Nanobody mutations against a MoaD/ThiS family protein

The site on this MoaD/ThiS family protein, from a Chloroflexota bacterium, mixes exposed hydrophobic side chains with polar loops, several glutamates and an arginine. A binder has to cover the nonpolar surface while compensating the charged and hydrogen-bonding groups for the water it displaces.

Target sequence: MTIVPVHVRMFTTLVALSKTKQPSFDVEWREGMTVADIVAAEGFSEQDAEAIAAIVNSEQSESDRTLHDGDEVEFIVNLQGGAGVDSPVENPARRVDTPSGGP

Starting nanobody: QVQLVESGGGLAKPGGSLRLSCVATGTISSINIMGWYRQAPGKDRELVAEIDSGRVIYYADSVKGRFTISRDDAKNAVYLQMSDLKSEDTAVYYCNIREIRRAGGYYTTQDYWGQGTRVTVSS

All structures and outcomes here are computed predictions, not experimental measurements. Residues are numbered sequentially, without an antibody numbering scheme. Each design mutates the best binder so far, the incumbent, and replaces it only if predicted to be better.

1. The R102V variant shows essentially unchanged predicted binding, and the starting nanobody remains the incumbent. Arg102 in the binder's CDR3 rests against target Val85, whereas valine finds no lasting partner and the pose shifts. That contact appears dispensable.

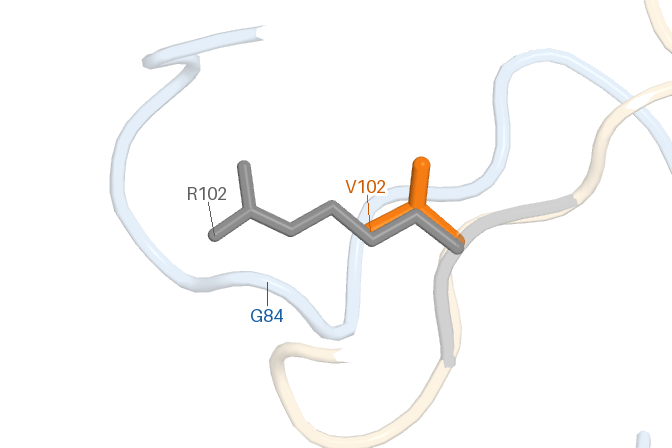
R102V near target Gly84, with the old binder overlaid on the new pose (old side chain gray, new orange, target residues blue). In every panel, a dashed line is a polar contact in that particular model; the text counts only contacts that most of the models share.

2. The I31M/D111E variant is predicted to perform better than the incumbent, and both mutations are kept. In a shifted pose, CDR1 Met31 retains target Phe11 and trades Leu79 for Ile76, while CDR3 Glu111 preserves the salt bridge to target Arg9. Longer reach may help at either position.

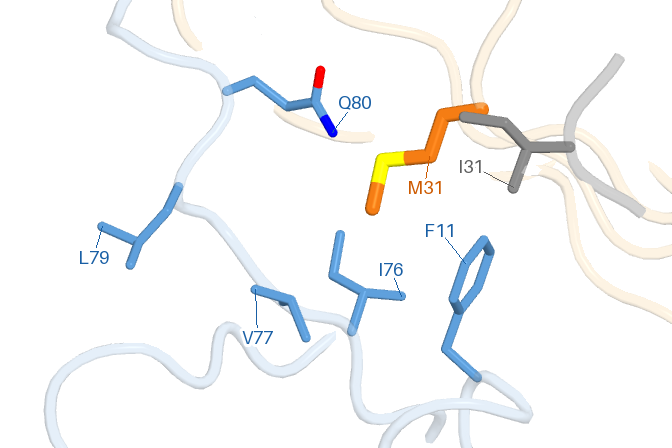
I31M beside target Phe11, Ile76 and Leu79.

3. The modelled affinity of the R102S/Y107H/T108S variant seems about the same as that of the incumbent, which stays. In CDR3, His107 keeps tyrosine's backbone hydrogen bonds with target Gln60 and its packing against Ile55 and Ile76, but loses Ala53 and Asn78. The serines replace marginal contacts, and binder Tyr106 gains target Glu59. A smaller aromatic ring apparently suffices here.

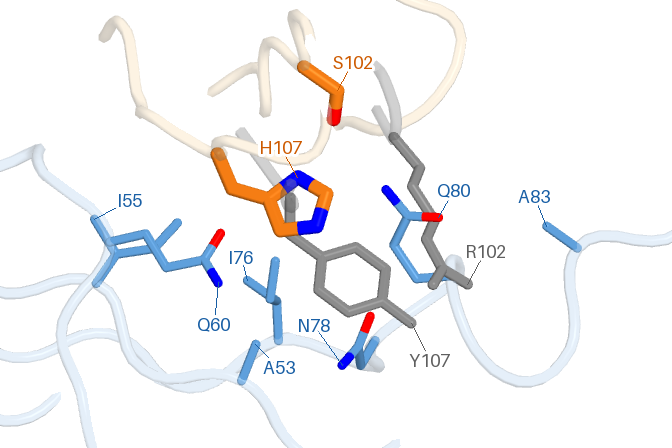
Y107H and R102S with target Ile55, Gln60, Ile76 and Ala83.

4. For the E50G/G105P variant, predicted affinity falls. In the incumbent, CDR2 Glu50 hydrogen-bonds to target Thr12 and lies against Pro23, while CDR3 Gly105 grazes target Gln60. The variant cannot be placed reliably; the missing glutamate or proline's restricted backbone could be responsible.

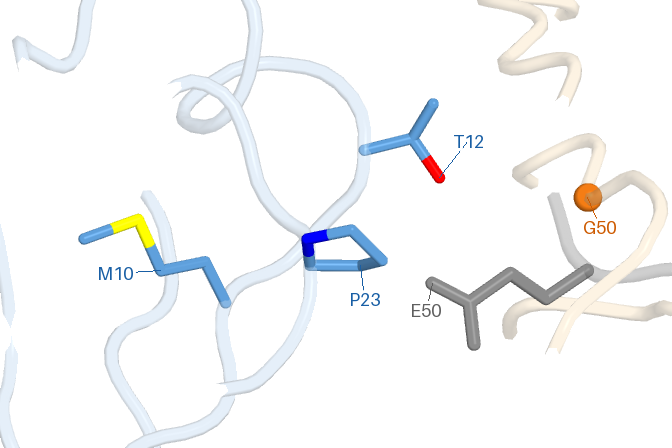
E50G near target Met10, Thr12 and Pro23.

5. The N32R/Y58R variant shows greatly reduced predicted binding and has no dependable pose. CDR1 Asn32 only brushes target Phe11, but CDR2 Tyr58 covers target Pro23 and hydrogen-bonds to Gln22. Arginine may replace that ring poorly, or be unwelcome beside the target's phenylalanine.

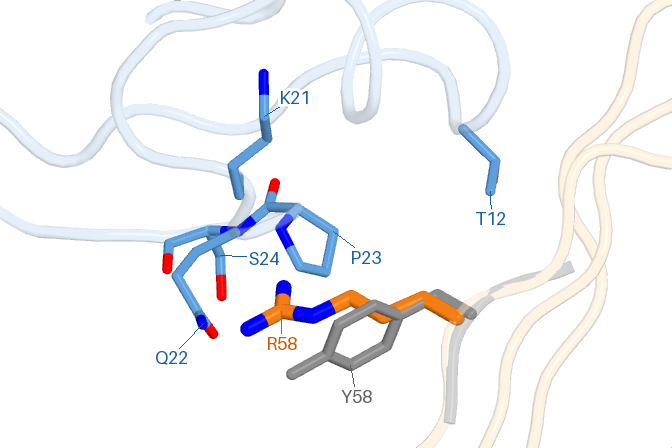
Y58R overlaid on the earlier pose, near target Gln22 and Pro23.

6. The S30A/V56I variant is predicted to perform on par with the incumbent and is set aside. Binder position 30 has no stable contact either way, and CDR2 Ile56 meets target Thr12 as valine does. The pose shifts and binder Arg98 gains packing against target Glu74, without evident benefit.

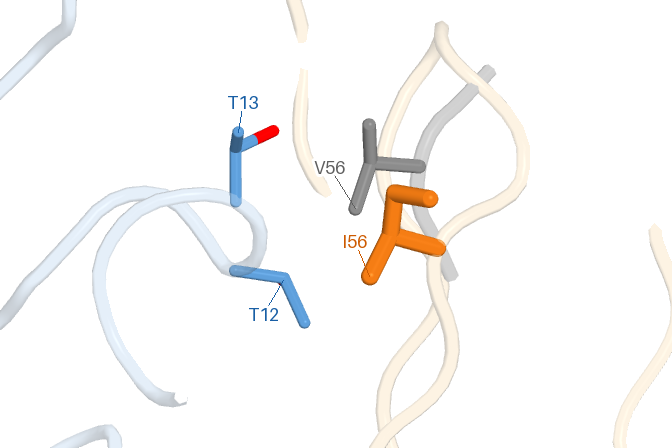
V56I beside target Thr12 and Thr13.

7. The modelled affinity of the I33T/Y58R/Y107I/T108G variant appears far lower than the incumbent's. The mutations alter binder Ile33 over target Phe11, remove the rings facing target Pro23 and the Ile55/Ile76 patch, and put a flexible glycine in CDR3. Lost nonpolar packing is a plausible cause, but no reliable pose confirms it.

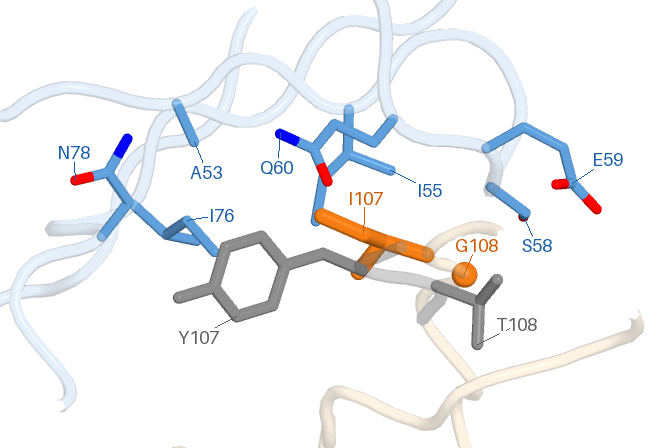
Y107I and T108G overlaid on the earlier pose, near target Ile55, Gln60 and Ile76.

8. For the T27Y/S29L/I33W/E50Q variant, expected affinity drops, and its placement is uncertain. Binder Thr27 and Ser29 have no persistent contacts to lose. Tryptophan may crowd target Phe11, or glutamine may alter the hydrogen bond to target Thr12, but these effects cannot be separated.

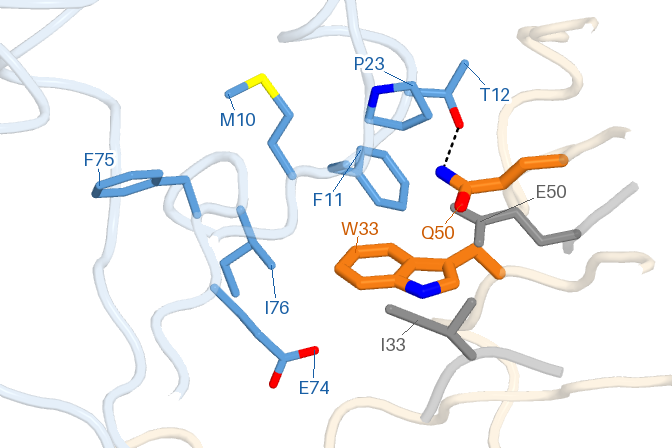
I33W and E50Q with target Phe11, Thr12 and Pro23.

9. The T109R variant shows improved predicted binding and becomes the incumbent. Like threonine, CDR3 Arg109 lies against target Ile55 and pairs with the Ser58 backbone. It gives up a side-chain hydrogen bond to target Ser58 but reaches the Asn57 backbone and forms salt bridges with Glu72 and Glu74. These probably outweigh the nearby positive charge of target Arg9 and binder Glu50's loosened hold on target Thr12 and Pro23.

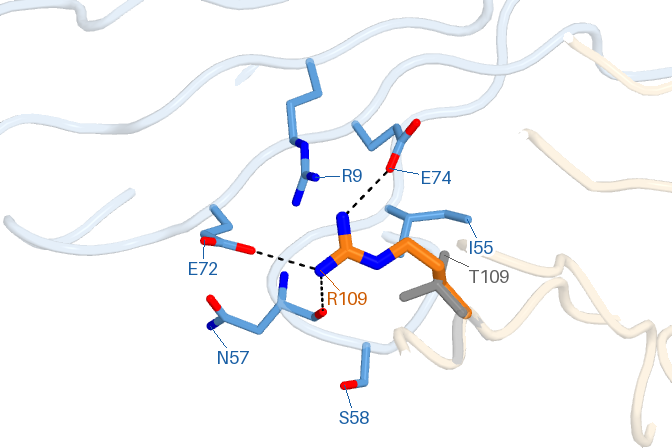
T109R among target Arg9, Ile55, Glu72 and Glu74.

10. The E50R/Y107Q variant is predicted to perform far worse than the incumbent, with no trustworthy pose. Binder Glu50 now only skims the target, although reversing its charge could still be costly. Binder Tyr107 spans target Ala53, Ile55 and Ile76, a nonpolar surface that glutamine probably covers poorly.

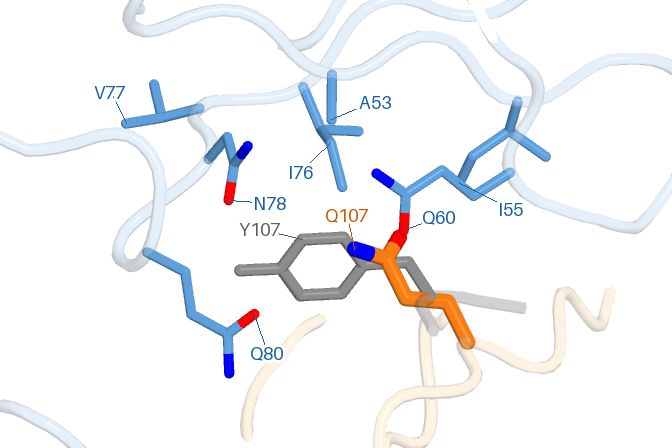
Y107Q overlaid on the earlier pose, near target Ala53, Ile55 and Ile76.

11. The computed affinity of the N32P/Y58V/R98I/Y107V variant seems far lower than the incumbent's. It removes the binder's rings at 58 and 107 and its Arg98 salt bridge to target Glu74, while proline constrains CDR1. Without a reliable pose, no single loss can be blamed.

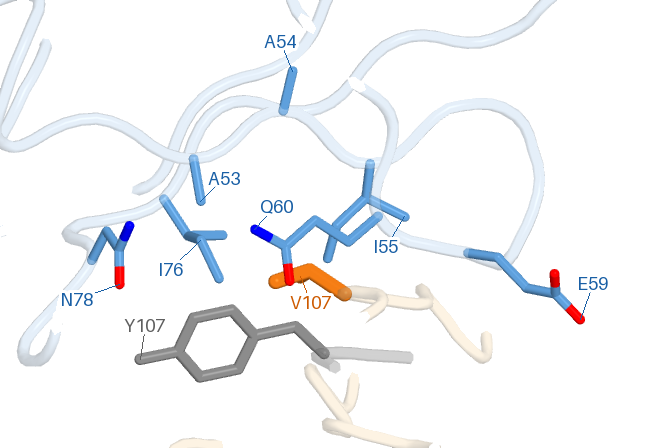
Y107V overlaid on the earlier pose, near target Ile55, Gln60 and Ile76.

12. For the M31I/I33A/D52E/R109T variant, predicted affinity falls sharply. Binder Ile31 and Ala33 still meet target Phe11, though the Leu79 contact goes, and binder Glu52 hydrogen-bonds to target Thr12 instead of Thr13. Binder Thr109 forfeits the salt bridges to target Glu72 and Glu74, a likely cost given design 9. The shifted pose also loses hydrogen bonds to target Gln22 and Arg9.

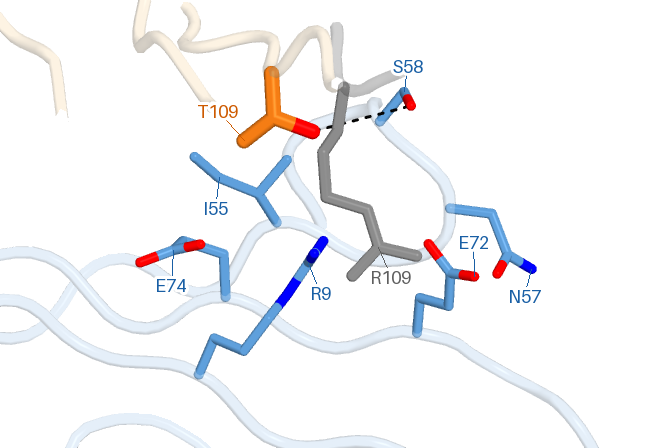
R109T among target Ile55, Ser58, Glu72 and Glu74.

13. The R102Y/Y106K variant shows stronger predicted binding, and both mutations carry forward. Binder Tyr106 only grazes target Gln60, whereas lysine lies along Gln60 and Glu59 and forms a salt bridge with the latter. Binder Tyr102 keeps arginine's contact with target Gln80, whose backbone gains a hydrogen bond from binder Tyr107. The new charge pair is a plausible contributor, though it is not tested alone.

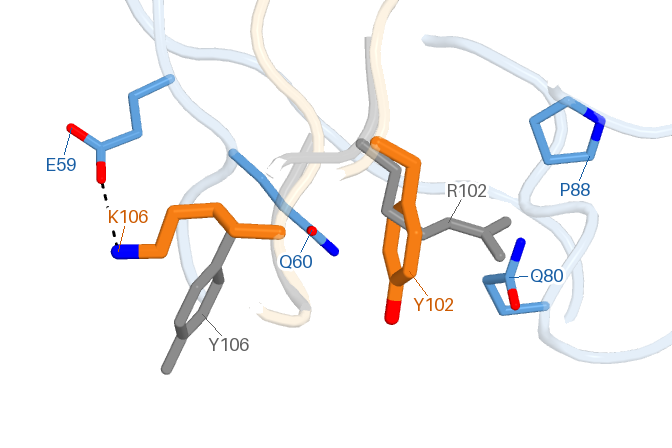
R102Y and Y106K near target Glu59, Gln60 and Gln80, with the old binder overlaid on the new pose.

14. The Y58W/R101L/A103F/T108H variant is predicted to outperform the incumbent and replaces it. Binder Trp58 stays on target Pro23 without the hydrogen bond to Gln22. In CDR3, Phe103 reaches target Pro92, His108 settles against target Glu59, and Leu101 has no lasting partner. Aromatic rings pack well against proline, and the added surface may offset binder Ile100's lost contact with target Ile55.

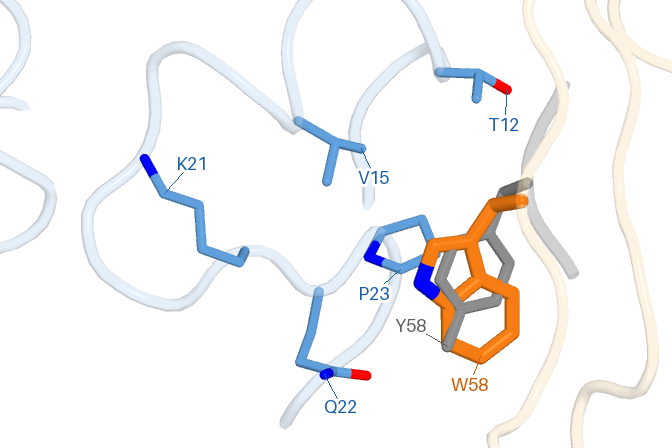
Y58W beside target Gln22 and Pro23.

15. The modelled affinity of the W58Y/Y102R/F103V/H108T variant appears lower than the incumbent's. Binder Tyr58 recovers its hydrogen bond to target Gln22, and others form to Thr12 and Arg9. However, packing against target Gln80, Pro92 and Glu59 fades, as does binder Lys106's salt bridge. The added hydrogen bonds apparently do not compensate.

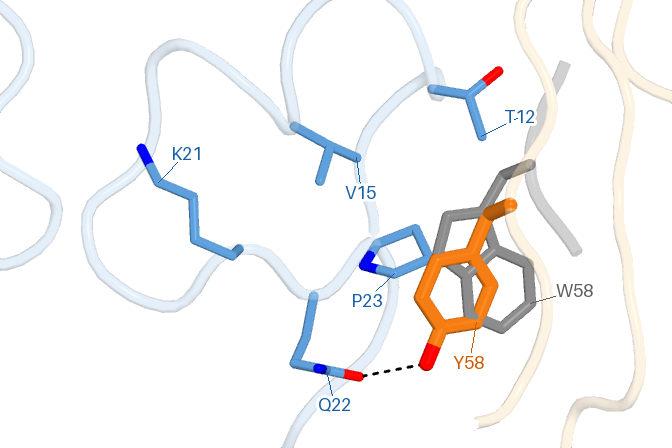
W58Y beside target Gln22 and Pro23.

16. For the I57T/E99D variant, predicted affinity stays roughly level, so the incumbent stands. Before and after, binder position 57 merely brushes target Thr12 and position 99 has no stable contact. Changes elsewhere may cancel: binder Glu50 regains target Thr12 and Pro23, while target Phe11 gains binder Asp52 but loses Ile100.

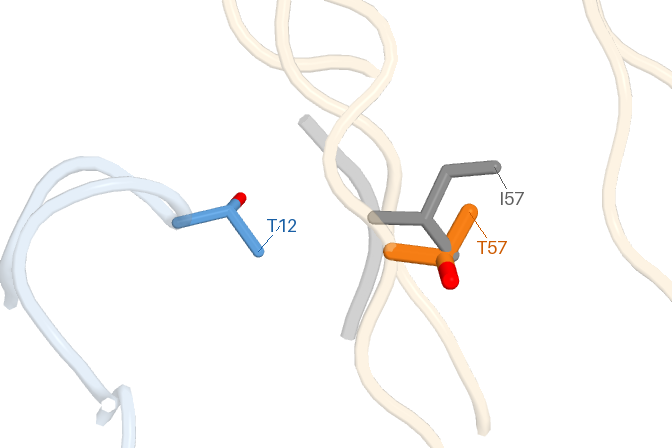
I57T near target Thr12.

17. The I33A/I57T/E99D variant shows improved predicted binding, and all three mutations are kept. Comparison with design 16 points to I33A. Alanine still touches target Phe11, and in the shifted pose binder Glu50 and Asp52 gain contacts with target Thr12. The smaller side chain may let CDR2 settle closer, a benefit perhaps masked by the other mutations in design 12.

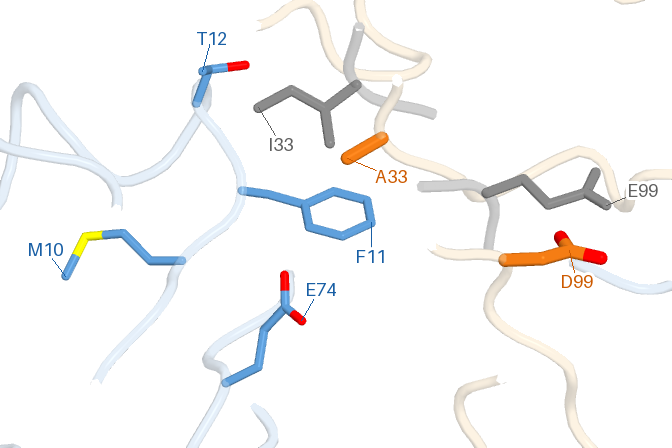
I33A and E99D with target Phe11, Thr12 and Glu74.

18. The I100T variant is predicted to perform far worse than the incumbent. CDR3 Ile100 bridges target Phe11, Ile55 and Ile76, whereas threonine loses the first and scarcely reaches the others. The pose shifts, and binder Asp52 loses hydrogen bonds to target Thr12. A smaller, polar side chain probably leaves this hydrophobic patch underfilled.

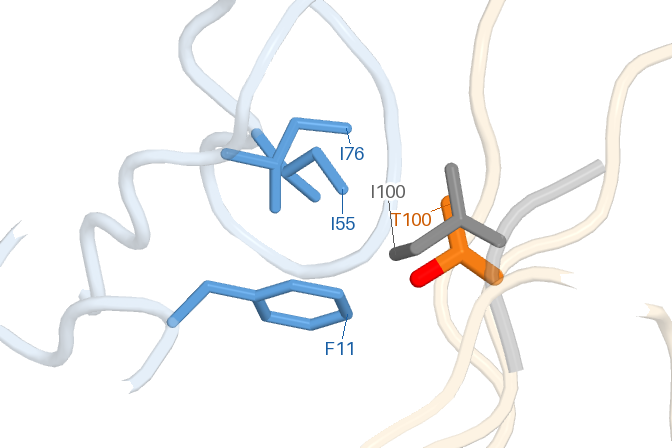
I100T among target Phe11, Ile55 and Ile76.

Design 17 is the best overall, with a confidently modelled interface and far better predicted binding than the starting nanobody.

Final sequence: QVQLVESGGGLAKPGGSLRLSCVATGTISSMNAMGWYRQAPGKDRELVAEIDSGRVTWYADSVKGRFTISRDDAKNAVYLQMSDLKSEDTAVYYCNIRDILYFGGKYHRQEYWGQGTRVTVSS

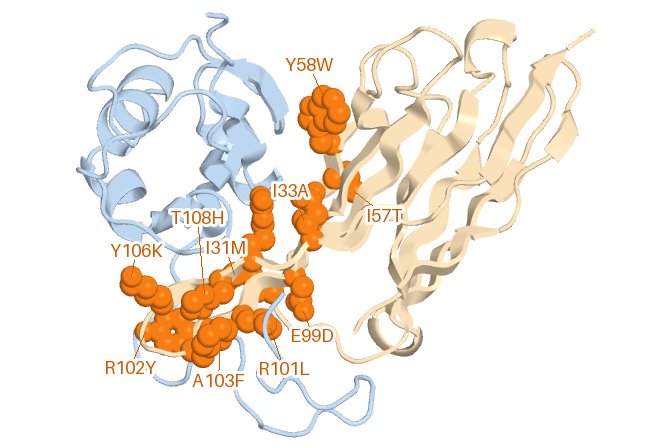
The final complex, with the target pale blue, the binder pale orange and side chains that differ from the start as orange spheres.

The predictions favor a hydrophobic center bordered by complementary charges. Target Phe11, Ile55 and Ile76 call for nonpolar bulk at binder position 100 and, apparently, a ring at 107, with Met31 and a small Ala33 alongside. Binder Arg109 suits target Glu72 and Glu74, and further salt bridges join binder Arg98, Lys106 and Glu111 to target Glu74, Glu59 and Arg9, respectively. Binder Asp52 hydrogen-bonds to target Thr12 and Thr13. Aromatic residues at binder positions 58, 102, 103 and 108 are favored as a group.

The clearest change to avoid in the binder is a small polar residue at 100, followed by giving up Arg109. Nonaromatic residues at 58 or 107, tryptophan at 33 and replacements for Glu50 also accompany weaker predicted binding, although each is tested only alongside other mutations.